# Swapping side chains on a minibinder for phosphoheptose isomerase

The target is phosphoheptose isomerase from Mycobacterium tuberculosis.

Target sequence: MCTARTAEEIFVETIAVKTRILNDRVLLEAARAIGDRLIAGYRAGARVFMCGNGGSAADAQHFAAELTGHLIFDRPPLGAEALHANSSHLTAVANDYDYDTVFARALEGSARPGDTLFAISTSGNSMSVLRAAKTARELGVTVVAMTGESGGQLAEFADFLINVPSRDTGRIQESHIVFIHAISEHVEHALFAPRQ

Starting binder sequence: MLTPRQRRNAERSIARLDRIVRWFAAAARGLTPDEIDSILGAEPFAGYRLISPRSPEERRAAGESTITFEDEVAFFSAYKRRLQEILQEDDDAQ

Here is the predicted structure of the unmutated complex.
């Protein structure tokens, strides 16, 4: 392939990936179970953390904002934190130790047993994300891995796995955000929708 | 119908959930993390060593969630069962 994909070709591919997801009962059940897990956690006083790099850092902070802010209802904030968001922490730890430890160190300072970490890596092999997932398990923190098709090494640390059926970073991240919205809606509705 | 890859993903998840359920069931019975690791082996379940045995009141005072080992068993057993049902329904449709 010698030329860049057109917008039309990209839309065709994202539709194809989302169609594969829609036909994947196992993957859809994981998303539902993750939502149920977060609901139980919030009712019991747990918090949610998320980490990733580049576009997956954007997804992490987007997700945190869905929980601390609101999506559907005017409601109290839910405890959530994207582990890259303190840029002083990020630069100091990267400079004084190494980048591979930035998320793990932030998690260790804040997370408690029963909390949940969303570890977001399209390859599943980002070392900073792998280190955070390993630390989460040692802390008794549930690991939700969000990856591409293979799951990478991150799948080995996952209590829940959302492995989008694509190898293309863009298509994977587009699908990750759909799952983030679906989980956020599920959680907010369960915790705050008026009883009928 | 599930693809072969989707079936392998489910089977891997079920195996992991089985070990998670057994870990928390043993913890609920009062076994220490080291005792549980000895019985179940380290992989892939290593990492649940730090869950506190404190009462819900004590955990709340410490800023921790009140999720119990029994809650974890119930949750992960139900999720494992749902995946098993999906595989059975796929087998029945073959």
């Amino acid at each position: 392939m010698c030329t860049a994909r057109t917008a039309e070709e990209i839309f065709v591919e994202t539709i194809a990936v989302k169609t594969r997801i829609l036909n994947d009962r196992v993957l859809l059940e994981a998303a539902r179970a993750i939502g149920d897990r977060l609901i139980a956690g919030y009712r019991a006083g747990a918090r949610v953390f998320m980490c990733g790099n580049g576009g997956s850092a954007a997804d992490a902070q987007h997700f945190a904002a869905e929980l601390t802010g609101h999506l559907i209802f005017d409601r109290p904030p839910l405890g959530a934190e994207a582990l890259h968001a303190n840029s002083s922490h990020l630069t100091a730890v990267a400079n004084d130790y190494d980048y591979d430890t930035v998320f793990a160190r932030a998690l260790e300072g804040s997370a408690r047993p029963g909390d949940t970490l969303f570890a977001i890596s399209t390859s599943g092999n980002s070392m900073s994300v792998l280190r955070a997932a390993k630390t989460a398990r040692e802390l008794g923190v549930t690991v939700v891995a969000m990856t591409g098709e293979s799951g990478g090494q991150l799948a080995e640390f996952a209590d829940f796995l959302i492995n989008v059926p694509s190898r293309d970073t863009g298509r994977i991240q587009e699908s990750h955000i759909v799952f983030i919205h679906a989980i956020s809606e599920h959680v907010e509705h369960a915790l705050f929708a008026p009883r009928q | 119908m599930l693809t072969p890859r989707q079936r392998r993903n489910a089977e891997r998840s079920i195996a992991r959930l089985d070990r998670i359920v057994r870990w928390f069931a043993a913890a609920a019975r009062g076994l220490t993390p080291d005792e549980i690791d000895s019985i179940l082996g380290a992989e892939p379940f290593a990492g649940y060593r730090l869950i506190s045995p404190r009462s819900p009141e004590e955990r709340r005072a410490a800023g921790e969630s009140t999720i119990t080992f029994e809650d974890e068993v119930a949750f992960f057993s139900a999720y494992k069962r749902r995946l098993q049902e999906i595989l059975q329904e796929d087998d029945d449709a073959q």

All structures and binding effects described here are predicted by computation, and none is measured in a laboratory.

## Q6K, R16Y and L17I

These swaps lie in the binder's first helix. Q6 rests against target D24, R16 hydrogen-bonds to the backbone of target A158, and L17 grazes target D159.

The variant ranks lower than the starting design, which remains the running best. K6 forms a salt bridge with D24, Y16 hydrogen-bonds to D159, and I17 has no lasting contact. Binder R5, I20 and L83 all lose packing, which may outweigh the new polar bonds.

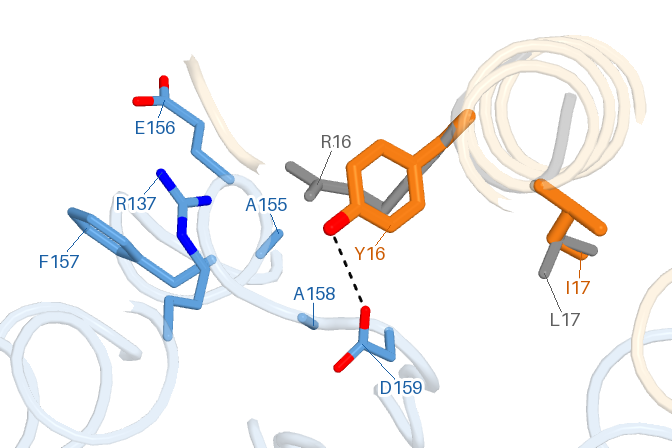
R16Y and L17I near target A158 and D159, with old side chains in gray, new ones in orange and target residues in blue. Throughout, dashed lines are the polar contacts of just the one model drawn; the text follows the consensus of the predictions, so the two can differ.

## Q6W and R12Y

In the same helix, aromatic rings replace Q6, which lies against target D24, and R12, which brushes target A155.

The pair is expected to hurt. W6 still packs against D24, while Y12 finds no steady partner. Binder N9 gains contacts, but L2 and A10 leave target V26, and binder R16 loses its hydrogen bond. The bulkier side chains may change how the helix sits.

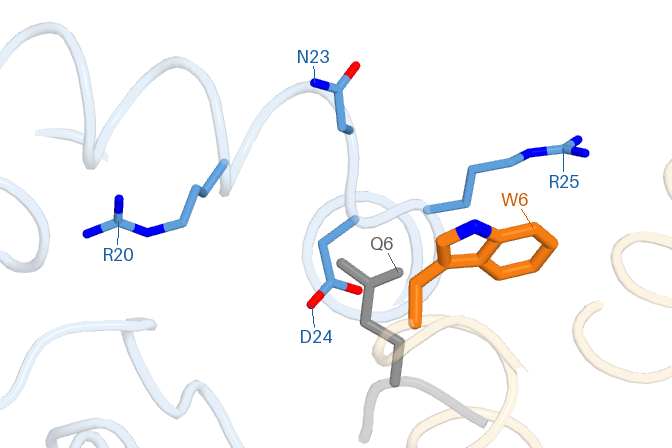
Q6W beside target N23, D24 and R25.

## R5Y, R16F and Y79V

In the first helix, R5 forms a salt bridge with target E149 and R16 bonds to the backbone of target A158. In the fourth, Y79 lies across target E29, A30, A33 and F160.

This variant ranks far lower, and the model cannot place it reliably on the target. Valine is probably too small to cover the surface beneath the tyrosine ring, although losing the arginines could also contribute.

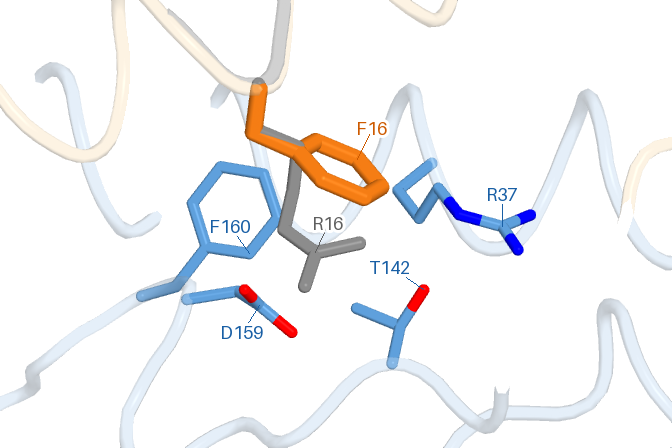
R16F near target D159 and F160, with the old binder superimposed on the new pose.

## A26L, Y48R and R60K

Loop residue Y48 hydrogen-bonds to target D159. A26 in the binder's first helix and R60 in its third have no steady contact with the target.

The modelled interface improves, and this variant becomes the running best. R48 only skims target R137 and E138, while L26 and K60 stay out of contact, so these contacts do not explain the gain.

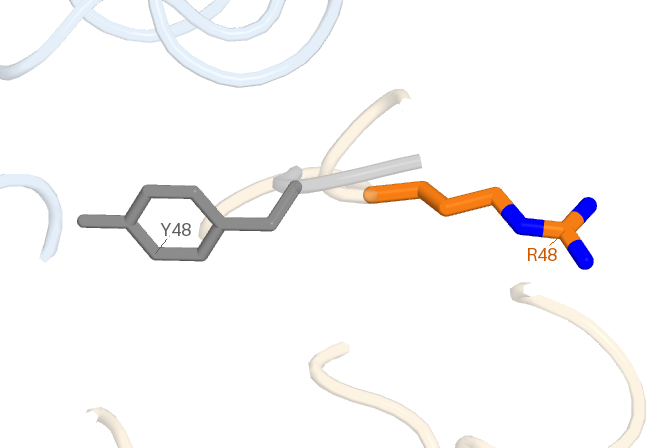
Y48R, with the old binder superimposed on the new pose and no target residue near enough to draw.

## R49I, E64V and E89Q

Each swap removes a charge. In the binder's loops, R49 pairs with target D159 while lying near target R137, and E64 rests on target R112 and P113. E89 in the fourth helix forms a salt bridge with target R25.

Together, the swaps are predicted to destabilize the complex greatly. I49 touches target G140, V64 keeps only R112, and Q89 hydrogen-bonds to R25. Lost charge pairing and reduced loop packing are plausible causes, but their shares cannot be separated.

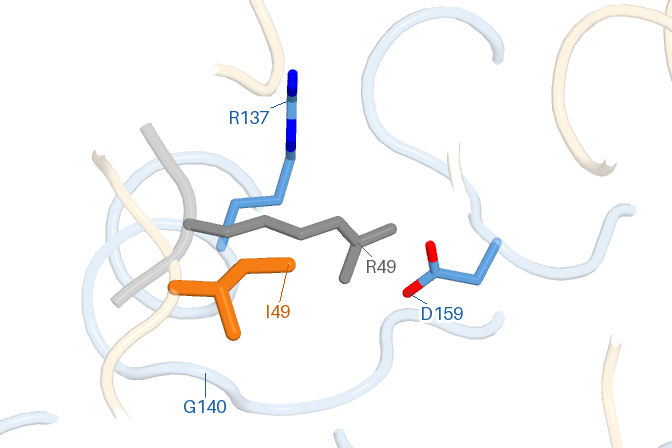
R49I among target R137, G140 and D159.

## R5H and R49D

Both binder arginines form salt bridges, R5 from the first helix to target E149 and R49 from the loop to target D159.

By the model, this variant is less likely to bind. H5 makes only glancing contact with target E149 and N163, and D49 lies against target E138. Histidine is shorter than arginine and mostly neutral, while aspartate brings negative charge near acidic residues, so both may be poor substitutes.

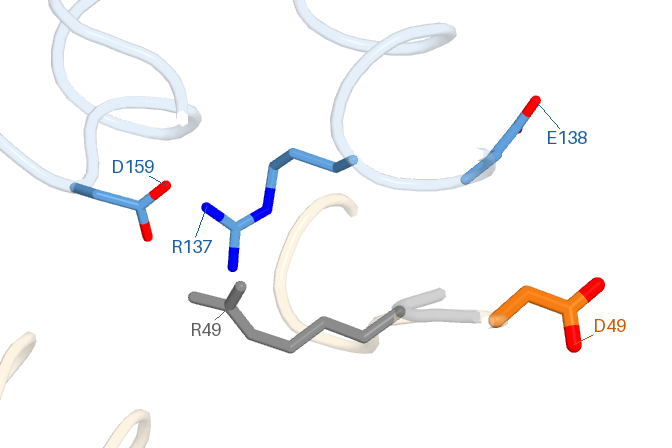
R49D near target R137, E138 and D159.

## I51R and I67L

Both isoleucines sit in binder loops. I51 has no steady partner, and I67 packs against target A44.

The variant ranks slightly higher and becomes the running best. R51 reaches target P113 and L67 keeps the A44 contact, though binder R16 loses its hydrogen bond. The small gain could reflect arginine's reach or a better fit of leucine's shape.

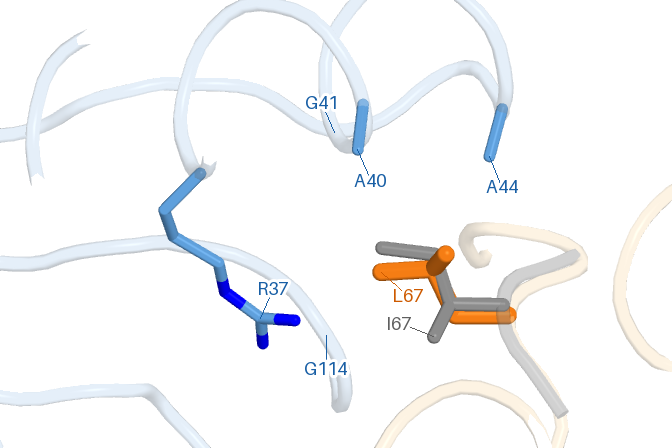
I67L beside target A40, G41 and A44.

## N9V, L50Y and R51P

N9 in the first helix lightly touches target N163. In the loop, L50 makes backbone hydrogen bonds with target R137 and G140 and packs against E138, while binder R51 rests on target P113.

The ranking is about the same, so the running best stands. V9 remains peripheral, P51 keeps P113, and Y50 contacts P113 and bonds to the G140 backbone. New contacts may offset losses such as the salt bridge from binder R49.

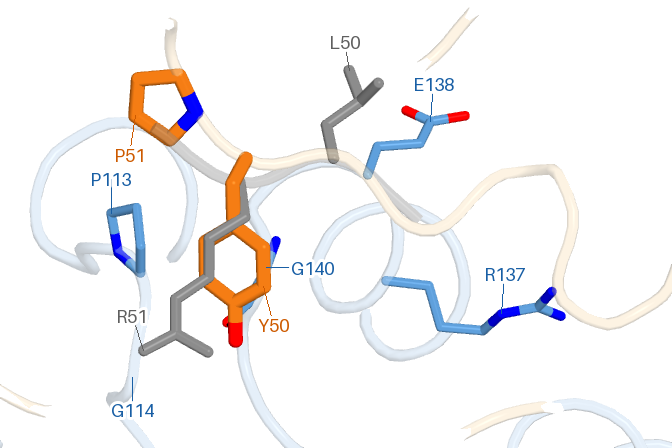
L50Y and R51P near target P113, E138 and G140.

## L50S and F76Y

Binder L50 holds the target's R137 to G140 stretch through backbone bonds and packing. F76 in the fourth helix lies against target D159 and F160.

The modelled interface deteriorates slightly. S50 only brushes the target, Y76 keeps F160 but not D159, and binder R49 loses its salt bridge. Either a looser loop or the added hydroxyl on the ring could account for the dip.

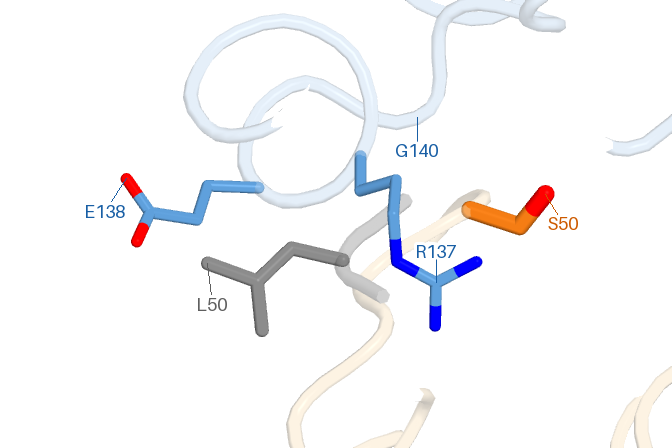
L50S beside target R137, E138 and G140.

## R16S, I20N and E89Y

In the first helix, R16 now only grazes target A155, A158 and L161, and I20 packs against target D159. In the fourth, E89 pairs with target R25.

Predicted binding hardly changes, and the swaps are not kept. N20 hydrogen-bonds to D159, while S16 and Y89 make faint contact. The salt bridge from E89 therefore seems dispensable, unless other changes compensate for it.

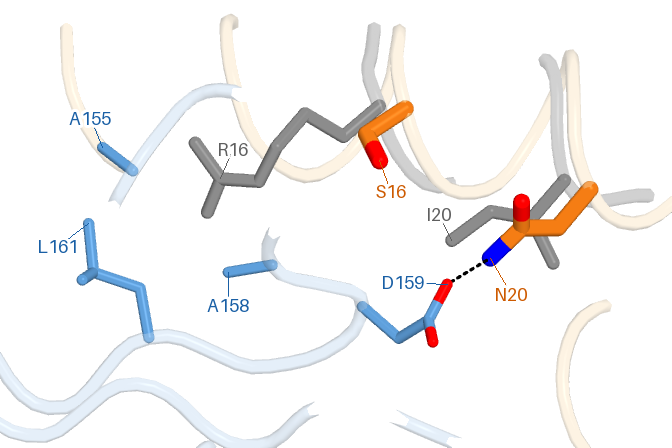
R16S and I20N near target A158 and D159.

## L50S, R51N and F76Y

This variant revisits binder L50, beside target E138, and binder F76, on target D159 and F160. It also shortens loop residue R51, which touches target P113.

It ranks slightly lower. S50 makes a backbone bond with E138 and touches target L139, Y76 keeps only F160, and N51 has no steady contact. The outcome resembles that of L50S and F76Y without R51N, suggesting that R51's contact matters little here.

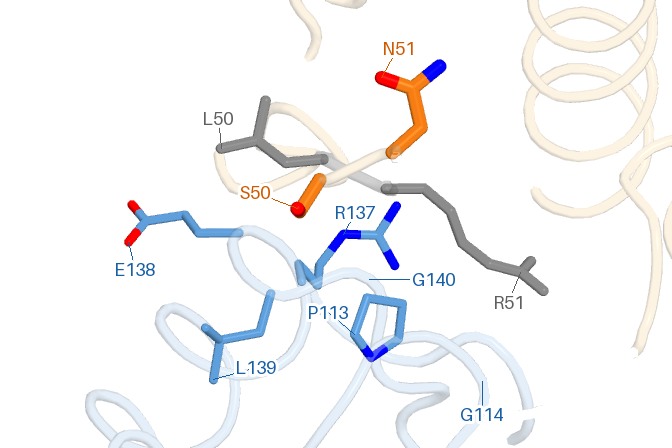
L50S and R51N near target P113, E138 and L139.

## R5N, I20R and F75R

In the first helix, R5 pairs with target E149 and I20 touches target D159. F75 in the fourth helix sits against target D36, R37 and F160.

These swaps are expected to hurt badly, and the binder shifts on the target. R20 gains a salt bridge with D159 and bonds to the target backbone, but approaches the positive charge of target R137. N5 scarcely reaches E149, and R75 trades the ring's contacts for target A40. New polar bonds apparently cannot make up for the combined losses, of which the aromatic packing may be an important part.

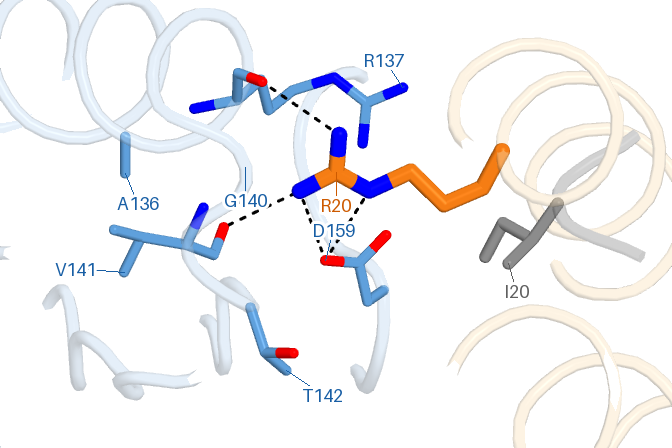
I20R among target R137, V141 and D159.

## E64M, S65M and F76E

Loop residue E64 rests on target R112 and P113, and its neighbour S65 on target A44 and A46. F76 in the fourth helix covers target D159 and F160.

The variant is far less likely to bind, by the model, and no dependable bound arrangement emerges. Glutamate at position 76 would put a negative charge beside D159 and remove a ring from F160. That is a plausible cause, though the methionines may also disturb the loop.

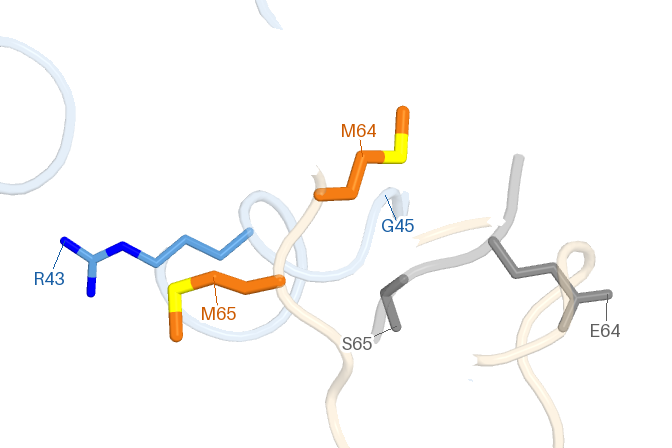
E64M and S65M near target R43 and G45, with the old binder superimposed on the new pose.

## F45E and L50Y

Both swaps are in a binder loop. F45 packs against target F157, and L50 touches target E138 while bonding to the backbone of R137 and G140.

The modelled interface is about as good as before, and the running best stays. E45 forms a salt bridge with R137. Y50 spreads over target P113, L139 and G140 and makes a backbone bond with E138. As with the earlier L50Y, binder R49 loses its salt bridge, so gains and losses may cancel.

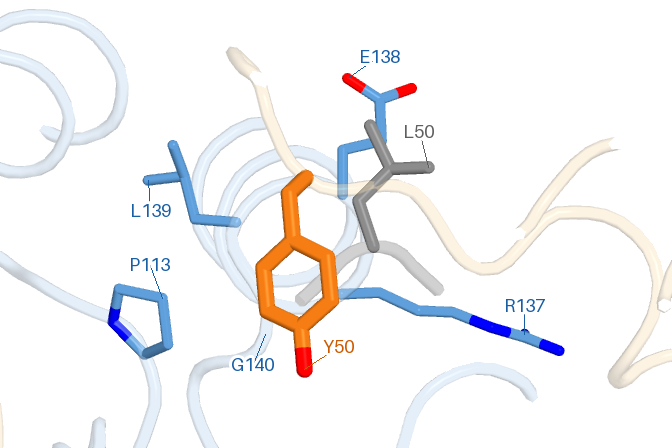
L50Y beside target P113, E138, L139 and G140.

## R5W, L50A and R51N

R5 in the first helix packs and pairs with target E149. In the loop, L50 bonds to the backbone of target R137 and G140, and R51 touches target P113.

This combination is predicted to stabilize the complex and becomes the running best. W5 gives up the salt bridge but lies across target E149, N163 and P165. A50 retains the backbone bond to R137 and the packing against target E138, while N51 has no steady partner. Binder N9 and G47 gain hydrogen bonds to N163 and R137, respectively. Tryptophan's broad ring may cover surface that histidine and asparagine could not, although no variant separates its effect from the loop swaps.

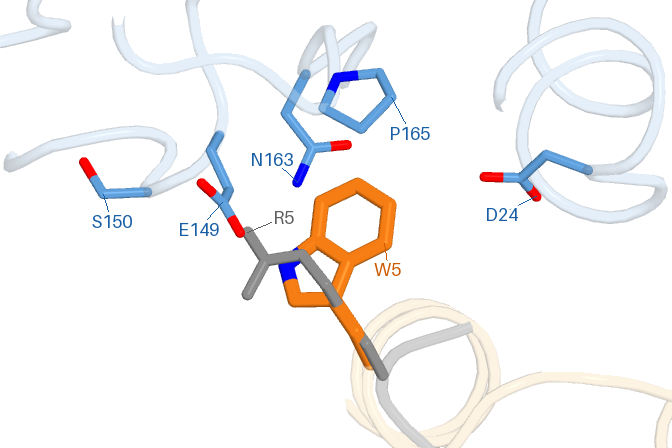
R5W against target E149, N163 and P165.

## I20L and F45A

I20 in the first helix touches target D159, and loop residue F45 now lies on target Q153, E156 and F157.

The variant ranks about level, so it is not carried forward. L20 keeps the D159 contact, while A45 only skims E156 and F157. Binder R16 gains contacts with E156, which may compensate for the missing ring.

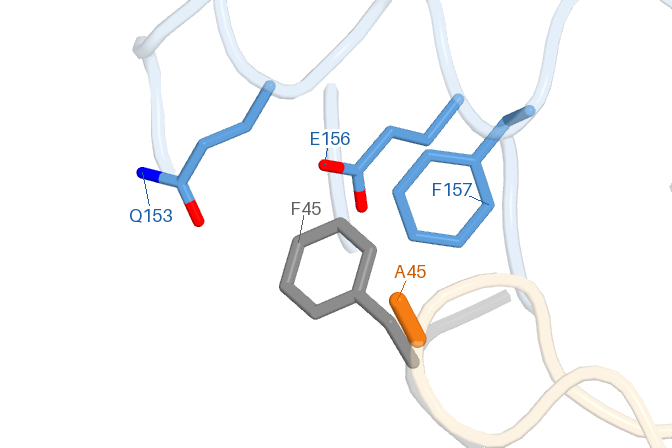
F45A near target Q153, E156 and F157.

## The final design

The best design overall carries R5W, A26L, Y48R, L50A, I51N (by way of I51R), R60K and I67L. It ranks far higher than the start, and its interface is predicted with confidence.

Final binder sequence: MLTPWQRRNAERSIARLDRIVRWFALAARGLTPDEIDSILGAEPFAGRRANSPRSPEERKAAGESTLTFEDEVAFFSAYKRRLQEILQEDDDAQ

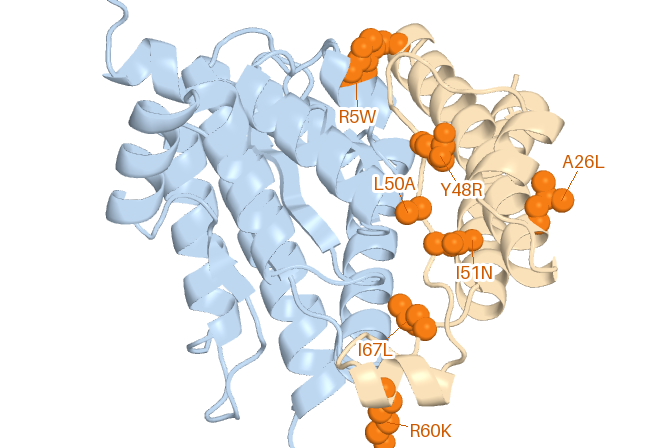
The final complex, with the target in pale blue, the binder in pale orange and side chains that differ from the start as orange spheres.

## What this target wants from a binder

The predictions favor aromatic rings at binder positions 75, 76 and 79, gathered around target F160 and the helix running from E29 to R37. Every variant that puts a small or charged residue at one of these positions ranks far lower, though always alongside other swaps. Binder E72 and R82 flank the rings with salt bridges to target R37 and E29, and neither is varied.

In the loops, the favored design uses its backbone to bond with target R137 and A44. Alanine suffices at binder position 50 and tyrosine is tolerated, whereas serine combined with F76Y is slightly disfavored. Arginine suits position 49 opposite target D159, although other contacts seem able to replace its salt bridge. Leucine at 67 fits against target A40 and A44, and both variants that make binder E64 hydrophobic rank far lower.

In the first helix, the predictions favor tryptophan at position 5, in the company of A50 and N51, over target E149, N163 and P165. Variants with larger residues at position 6 or aromatic ones at 16 rank lower, while positions 45, 51 and 89 appear more forgiving. Above all, the predictions argue against giving up the fourth helix's aromatic packing, even when new polar bonds form elsewhere.